Designing a minibinder against urease subunit gamma

An arginine near the end of a helix, with acidic neighbours and phenylalanines not far away, is the landmark of this site on urease subunit gamma from Streptomyces anthocyanicus. The binder is a helical protein of 88 residues. Every structure here, and every gain or loss in binding, is a computational estimate and has not been measured.

Target sequence: MRLTPTERDRLLLFGAAELARARRARGLRLNVPEATALIADTVCEAARDGARLAQAIERARSVLGPDDVLPGVADVVTEVHVEAVFDDGSRLAVVADPVGGGGGGDDAPRGVLAGGGRPPPRGARRGPGANTAAG

Starting binder: SRELRRVARRFRRYRRFYRRYRPRMPEELQIIFDRAAEYGQSDLELTRAMAAAGDPAKAQFFLNNFAEYVNMLEMLIEEFEELERAAQ

Structure prediction before any mutation:
């Protein structure tokens, strides 16, 4: 590996989150590491789409509900902390109570679907403004 | 855009590698490769669109994202090559 620790951590997070998305698309309920990875990566992907910090946190709170995770996971995953690169700099996102408050919504950004749907396999994004990216 | 051309060349090299070796990869690696490539392609298109729209700051933002996905794809190639060596 010729990556810095931060770059390695981002690859591991991305990989874990994509595997979690695939399991969710199969209708499986997520365990603690899977839910944590998906929540954290939702922030990172929103930031890459140009969302502001508050929008990214809101999306991360909406991506999973209590029915999307195994029993007890909502009680263990009380906060998710993730550093993401926004268009105005790196920010620490703190996603409080991410499973208990807003999961199952249909407002998930690019490639993240609430409710167990399979992420669309696309060769192009749906345009900068279509995914709540801030201009 | 010399930087864009360099990163795009790395991305094309990745696609040739992946096309050849994808059938031999574990499904978990295939999922991750497919998604990173999909997002990388989208950021490449956004880079070009923002440059065409005359917004070099936004173009650079998406170019940095594109480069990050290409870095991830190259790391995944190294992981696959390690798995291949361990299996031999």
């Amino acid at each position: 590996m010729r990556l810095t620790p931060t770059e390695r951590d981002r690859l591991l997070l991305f990989g874990a989150a994509e595997l979690a998305r695939a399991r969710r698309a199969r209708g499986l309920r997520l365990n603690v590491p899977e839910a944590t990875a998906l929540i954290a990566d939702t922030v990172c992907e929103a930031a890459r789409d140009g969302a502001r910090l508050a929008q990214a946190i809101e999306r991360a709170r909406s991506v999973l509900g209590p029915d999307d995770v195994l029993p007890g996971v909502a009680d263990v995953v009380t906060e998710v902390h993730v550093e993401a690169v926004f268009d105005d700099g790196s920010r620490l996102a703190v996603v409080a109570d991410p499973v208990g408050g807003g999961g199952g919504g249909d407002d998930a950004p690019r490639g993240v679907l609430a409710g167990g749907g399979r992420p669309p396999p696309r060769g192009a994004r749906r345009g900068p403004g279509a995914n709540t990216a801030a201009g | 855009s010399r930087e864009l051309r360099r990163v795009a060349r790395r991305f094309r090299r990745y696609r040739r590698f992946y096309r050849r070796y994808r059938p031999r990869m574990p499904e978990e690696l295939q999922i991750i490769f497919d998604r990173a490539a999909e997002y990388g392609q989208s950021d490449l298109e956004l880079t070009r669109a923002m440059a065409a729209a005359g917004d070099p700051a936004k173009a650079q933002f998406f170019l940095n994202n594109f480069a990050e996905y290409v870095n991830m794809l190259e790391m995944l190639i190294e992981e696959f090559e390690e798995l291949e060596r361990a299996a031999q």

Each trial changes the running best, initially the starting binder, and is judged against it.

1. Is E to I at position 78, in the binder's third helix, likely to harm binding? Result: No, the predicted benefit is large, and this becomes the running best. The starting design has no reliably modelled placement on the target, and I78 makes no lasting contact, so contacts do not explain the gain. Perhaps a hydrophobic side chain here helps the binder's own helices settle together.

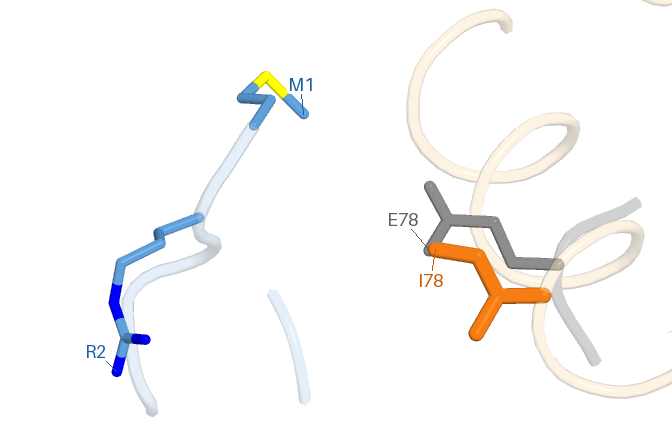
E to I at position 78 near the target's M1 and R2, with the old side chain gray, the new one orange and target residues blue. Only one of the repeated predictions is pictured each time, with dashes for its possible hydrogen bonds; some don't hold up in repeat predictions, and the text doesn't count them.

2. Would dropping F to M at position 61, in the third helix, mean missing a better binder? Result: No, predicted binding declines sharply. F61 nestles against the target's R48, G50, F86 and D87, whereas M61 only grazes R48 and D87, and the binder moves. A broad, rigid ring seems to fill this spot better than a flexible chain. F61 stays.

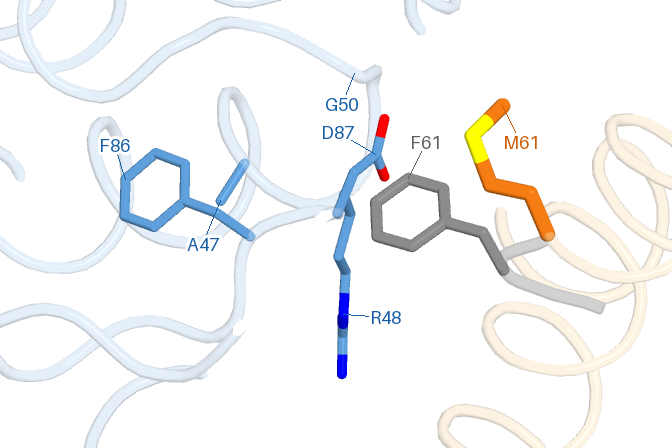
F to M at position 61, with the target's R48, G50, F86 and D87.

3. Would you expect I to V at position 31 (second helix) with E to D at position 74 (third helix) to destabilise the complex? Result: Yes, it is predicted to be far less stable, and neither change is kept. I31 rests on the target's L19 and A22, while the shorter V31 just brushes E18 and A22. Position 74 skims the target's M1 either way. As the binder repositions, its R35 leaves the target's F14 and its D43 pairs with the target's R122. Lost hydrophobic contact is a plausible cause, though neither change is tested alone.

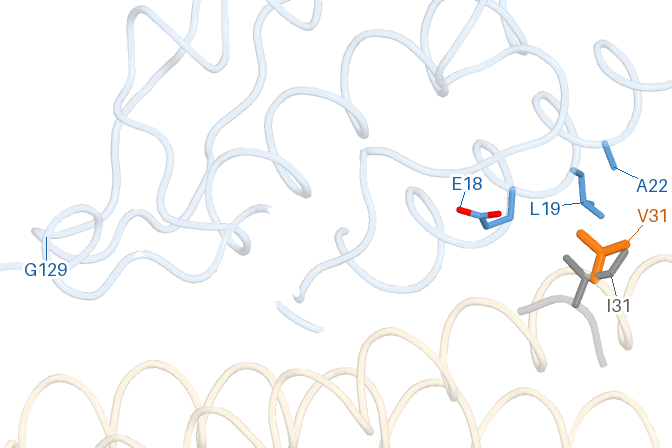
I to V at position 31, with the target's E18, L19 and A22.

4. Would you regret ordering F to Y at position 62 with Y to E at position 69, both in the third helix? Result: Probably; modelled binding gets much worse. Y69 lies against the target's F14 and R48 and hydrogen-bonds to its E45 and R118. E69 holds none of these, position 62 loses its faint touch on R48, and the binder sits differently. The missing Y69 ring looks the likelier culprit, but the pair cannot prove it. Both changes are discarded.

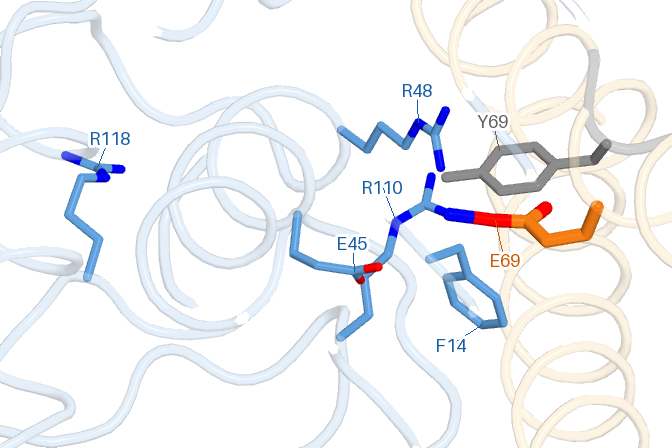
Y to E at position 69, with the target's F14, E45, R48 and R118.

5. What would you anticipate from R to F at position 35 with Y to K at position 39, both in the second helix? Result: A steep decline in predicted binding, so the running best stands. F35 still covers the target's F14 and E18 but cannot make the salt bridge that R35 forms with E18. K39 trades the tyrosine's contacts with the target's F14, E45 and R118 for salt bridges to E45 and D49, and the binder shifts. This trial alone cannot assign the blame.

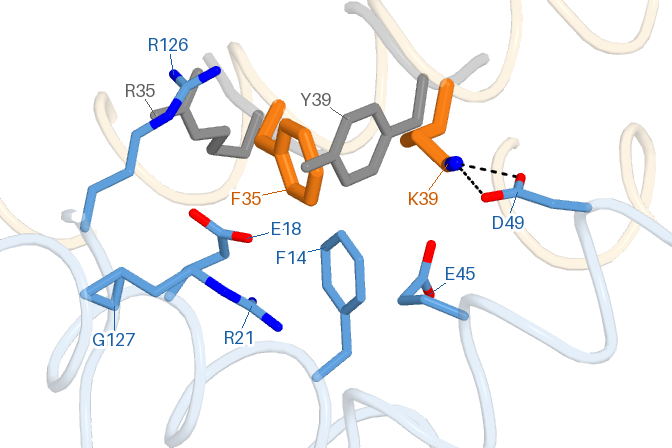
R to F at position 35 and Y to K at position 39, with the target's F14, E18, E45 and D49.

6. Is Y to D at position 39 likely to harm binding? Result: Yes, it is predicted to be very harmful. The ring that lay against the target's F14, E45 and R118 gives way to a short carboxylate close to E45, and the binder is displaced. Repulsion between like charges probably compounds the lost packing. The change is set aside.

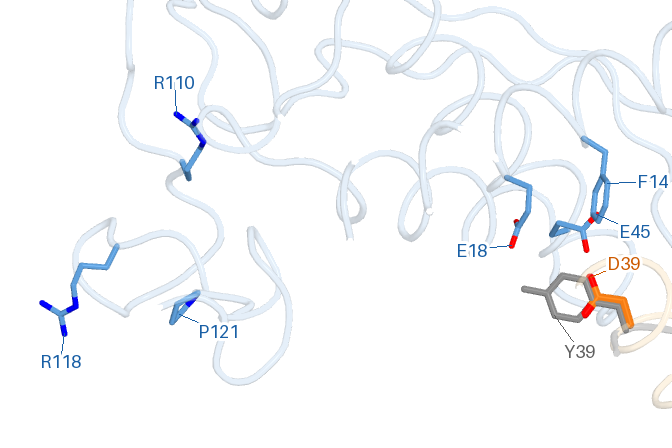
Y to D at position 39, with the target's F14, E45 and R118.

7. Would dropping Y to K at position 39, on its own, mean missing a better binder? Result: Yes, it is predicted to bind better and becomes the running best. The binder adjusts its position, and K39 forms a salt bridge with the target's E45 in place of the tyrosine's packing. Opposite charge appears to suit this acidic spot. It also points to F35 as the liability in trial 5.

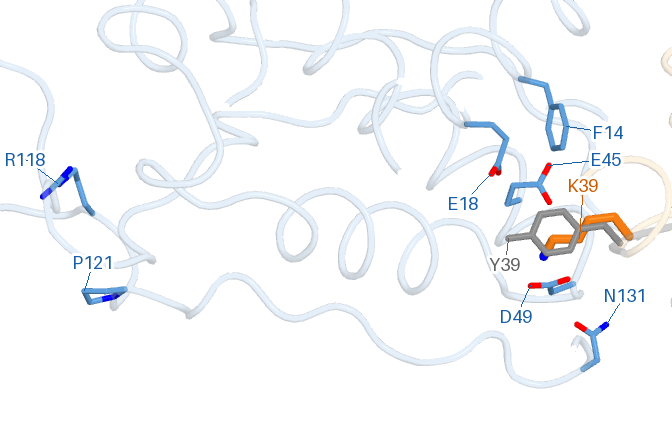
Y to K at position 39, with the target's F14, E45 and D49.

8. Would you expect E to F at position 38 with K to R at position 39, neighbours in the second helix, to destabilise the complex? Result: Yes, computed stability falls, and E38 and K39 remain. Position 38 has no persistent target contact in either form. In a shifted arrangement, R39 leans on the target's E45, keeps that salt bridge and also pairs with D49. The contacts do not explain the decline, which could come from either change.

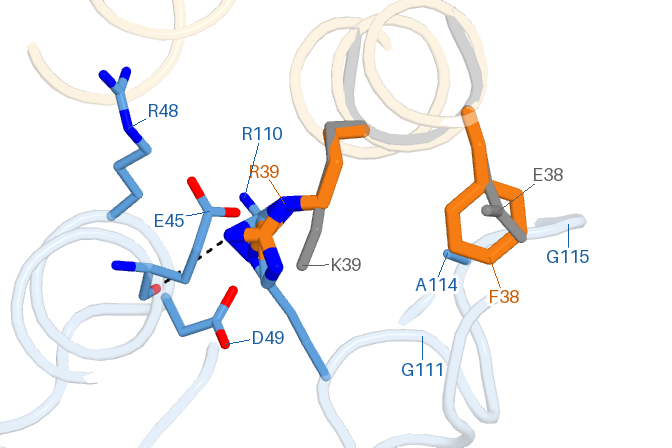
E to F at position 38 and K to R at position 39 near the target's E45 and D49, with the old binder laid onto the new pose.

9. Would you regret ordering I to W at position 31? Result: Probably; predicted binding is far weaker. W31 lies against the target's E18 and A22 and hydrogen-bonds to the E18 backbone, but gives up the isoleucine's contact with L19. Valine loses L19 too, in trial 3, which suggests that a close fit there matters more than bulk. I31 is retained.

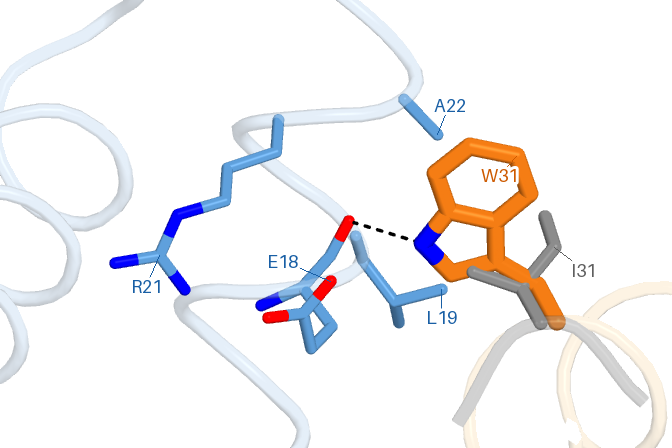
I to W at position 31, with the target's E18, L19 and A22.

10. What would you anticipate from E to N at position 68 with E to Q at position 74, both in the third helix? Result: A decline in predicted binding, and neither is adopted. E68 forms salt bridges with the target's R10 and R48, while the shorter, neutral N68 merely brushes R10. Q74 loses a marginal contact with the target's M1. The lost charge pairing seems the larger cost, although it is not isolated here.

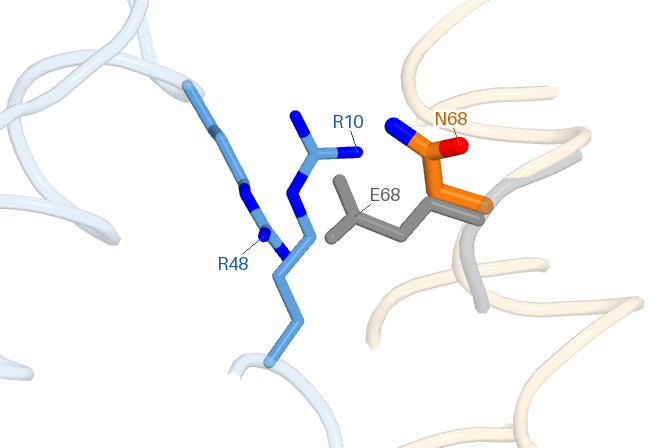
E to N at position 68, with the target's R10 and R48.

11. Is F to L at position 61 likely to harm binding? Result: Yes, the predicted harm is large. F61 sits against the target's R48, F86 and D87, whereas L61 scarcely reaches D87. With methionine also faring badly, hydrophobicity alone appears insufficient, and the flat aromatic face is probably what fits. F61 stays.

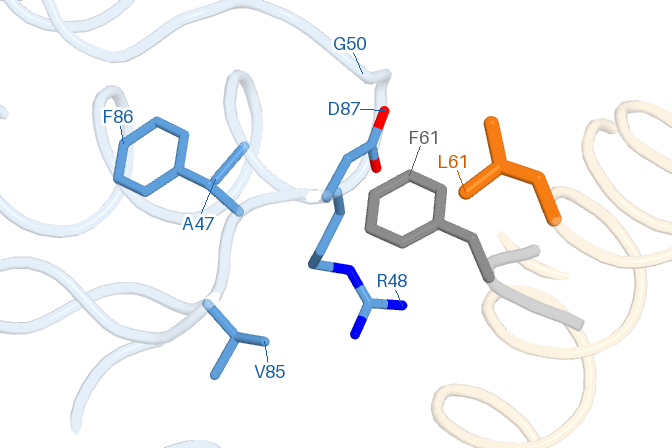
F to L at position 61, with the target's R48, F86 and D87.

12. Would dropping N to D at position 65, in the third helix, mean missing a better binder? Result: No, modelled binding falls a long way. N65 rests against the target's R48 and hydrogen-bonds to its backbone. D65 stays alongside R48 and gains a salt bridge, but loses the backbone bond. An amide can donate a hydrogen bond and a carboxylate cannot, which may outweigh the attractive charge. N65 is kept.

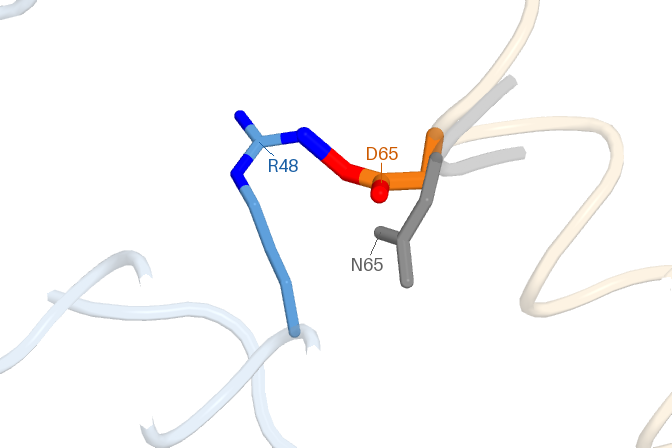
N to D at position 65, with the target's R48.

13. Would you expect A to P at position 36 (second helix) with Y to E at position 69 to destabilise the complex? Result: Yes, severely, by prediction, and both are rejected. In the running best, A36 and Y69 touch the target's F14, and Y69 also meets R48 and hydrogen-bonds to E45. The variant cannot be placed on the target with confidence. Proline tends to break helices and glutamate removes the ring, so either could be responsible.

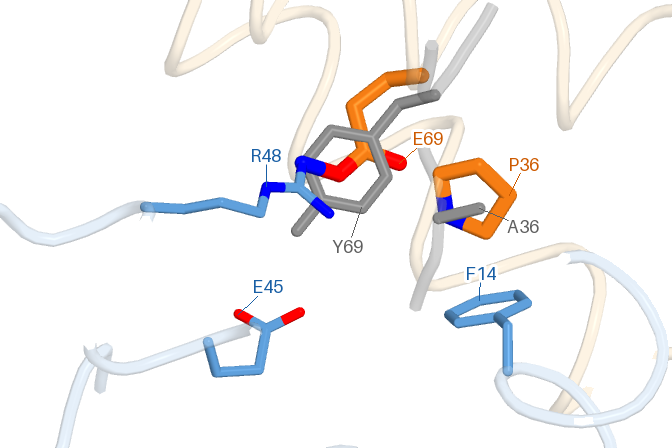
A to P at position 36 and Y to E at position 69, with the target's F14, E45 and R48.

14. Would you regret ordering E to R at position 68? Result: Probably; predicted binding gets worse. The salt bridges to the target's R10 and R48 disappear, leaving R68 a glancing contact with V85. Together with trial 10, this suggests that these arginines want a negative partner. E68 stays.

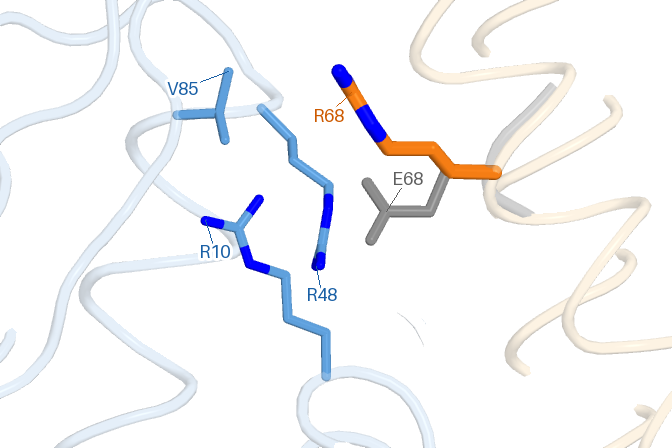
E to R at position 68, with the target's R10, R48 and V85.

15. What would you anticipate from R to Y at position 35 with Y to Q at position 69? Result: A large decline in predicted binding, with no dependable placement of the binder. The pair removes both the arginine that bridges to the target's E18 and the tyrosine that engages its F14, E45 and R48. Either loss might be enough, and the running best is unchanged.

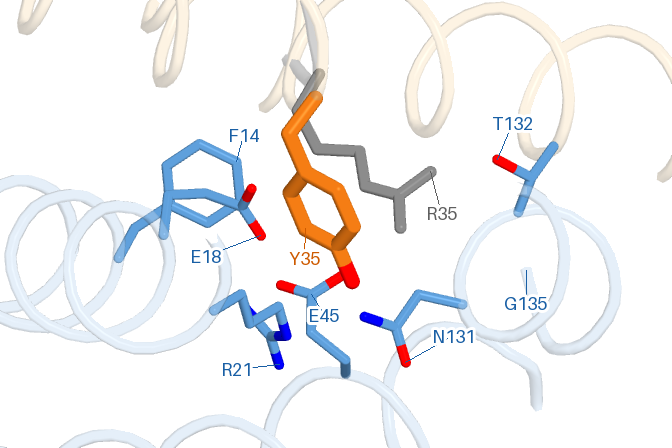
R to Y at position 35, with the target's F14 and E18.

16. Are N to L at position 65 and E to W at position 74 together likely to harm binding? Result: Yes, the predicted loss is large, and neither is carried forward. L65 still touches the target's R48 but cannot hydrogen-bond to its backbone, and W74 loses the light contact with M1. The binder shifts, and its F61 leaves the target's F86. The missing backbone bond echoes trial 12, though W74 may contribute.

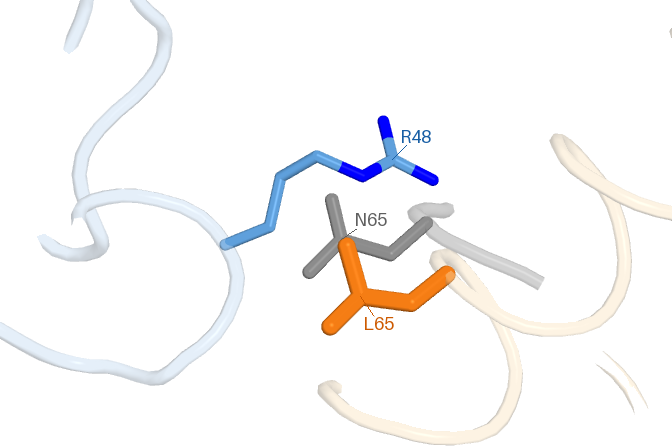
N to L at position 65, with the target's R48.

17. Would dropping D to R at position 43 (second helix) with M to L at position 75 (third helix) mean missing a better binder? Result: Yes, predicted binding improves, and both enter the running best. D43 has no regular partner, whereas R43 lies against the target's D49, forms a salt bridge with it and hydrogen-bonds to the R48 backbone. L75 keeps the methionine's contacts with the target's L3 and L11 and adds M1, which the binder's N71 now also reaches. Charge pairing and hydrophobic fit could each be helping.

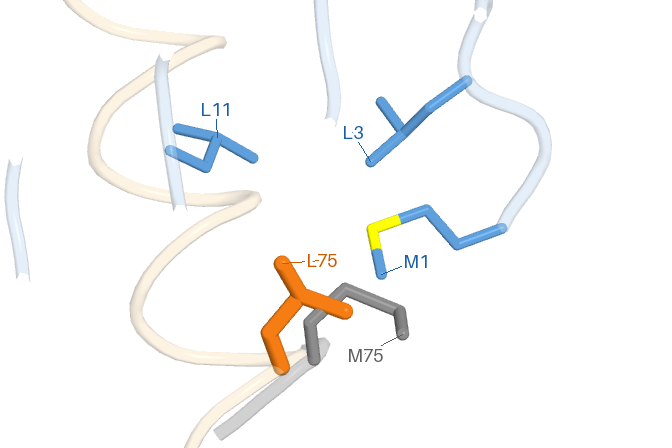
M to L at position 75, with the target's M1, L3 and L11.

18. Would you expect R to E at position 43 with L to I at position 75 to destabilise the complex? Result: Yes, predicted stability drops, so R43 and L75 remain. E43 replaces the arginine's bonds with a negative charge beside the target's D49. I75 holds the target's L3 and L11 but loses M1, as do the binder's E74 and N71, the latter moving onto L3. Repulsion and poorer packing are both plausible causes.

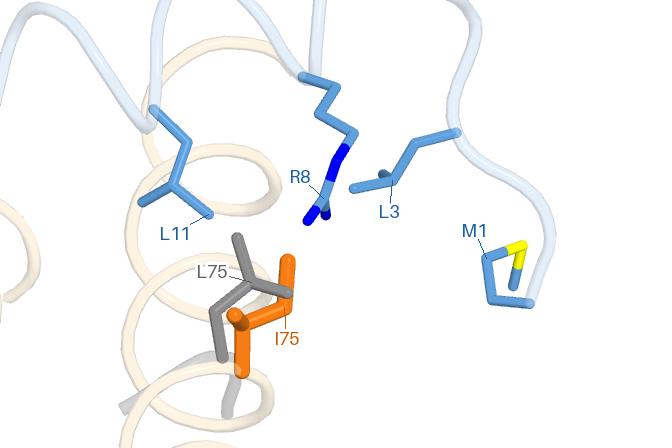
L to I at position 75, with the target's M1, L3 and L11.

19. Would you regret ordering S to N at position 42 with R to K at position 43, both in the second helix? Result: No, predicted binding improves, and this becomes the running best. Neither S42 nor N42 holds on to the target. K43 keeps the salt bridge with the target's D49 and rests against R48, without the arginine's backbone bond, while the binder's K39 gains contact with the target's F14. Lysine may let the helix seat better, but N42 could share the credit.

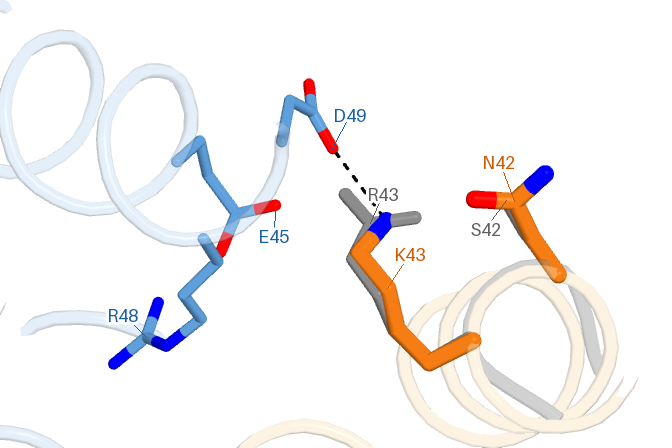
S to N at position 42 and R to K at position 43, with the target's E45, R48 and D49.

The design from trial 19 is the best overall, with a confidently modelled interface and predicted binding far better than the start's. It carries K39, N42, K43, L75 and I78.

Final binder: SRELRRVARRFRRYRRFYRRYRPRMPEELQIIFDRAAEKGQNKLELTRAMAAAGDPAKAQFFLNNFAEYVNMLELLIIEFEELERAAQ

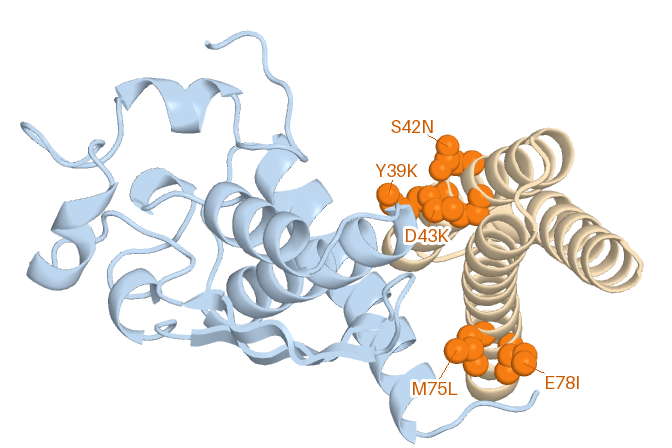
The final complex, with the target pale blue, the binder pale orange and side chains that differ from the start as orange spheres.

Around the target's R48, the predictions favor an aromatic ring at binder position 61, an amide at 65 to bond with the backbone, and a glutamate at 68 to pair with R10 and R48. Tyrosine at 69 also appears valuable, although it is only ever replaced alongside another change.

Along the binder's second helix they favor positive charges facing the target's acids: R35 for E18, K39 for E45 and K43 for D49. Hydrophobic contacts complete the modelled interface, with the binder's I31 on the target's L19 and A22, its I32, A36 and M72 around the target's F14, and its L75 against the target's M1, L3 and L11. The binder's I78 is favored despite lacking a steady contact.

The predictions argue against acids at binder positions 39 and 43, aliphatic replacements at 61, a smaller or much bulkier residue at 31, and giving up the charges at 35 and 68. They also warn that a new bond is no guarantee of a gain, as D65 and W31 each make one and are computed to bind far worse.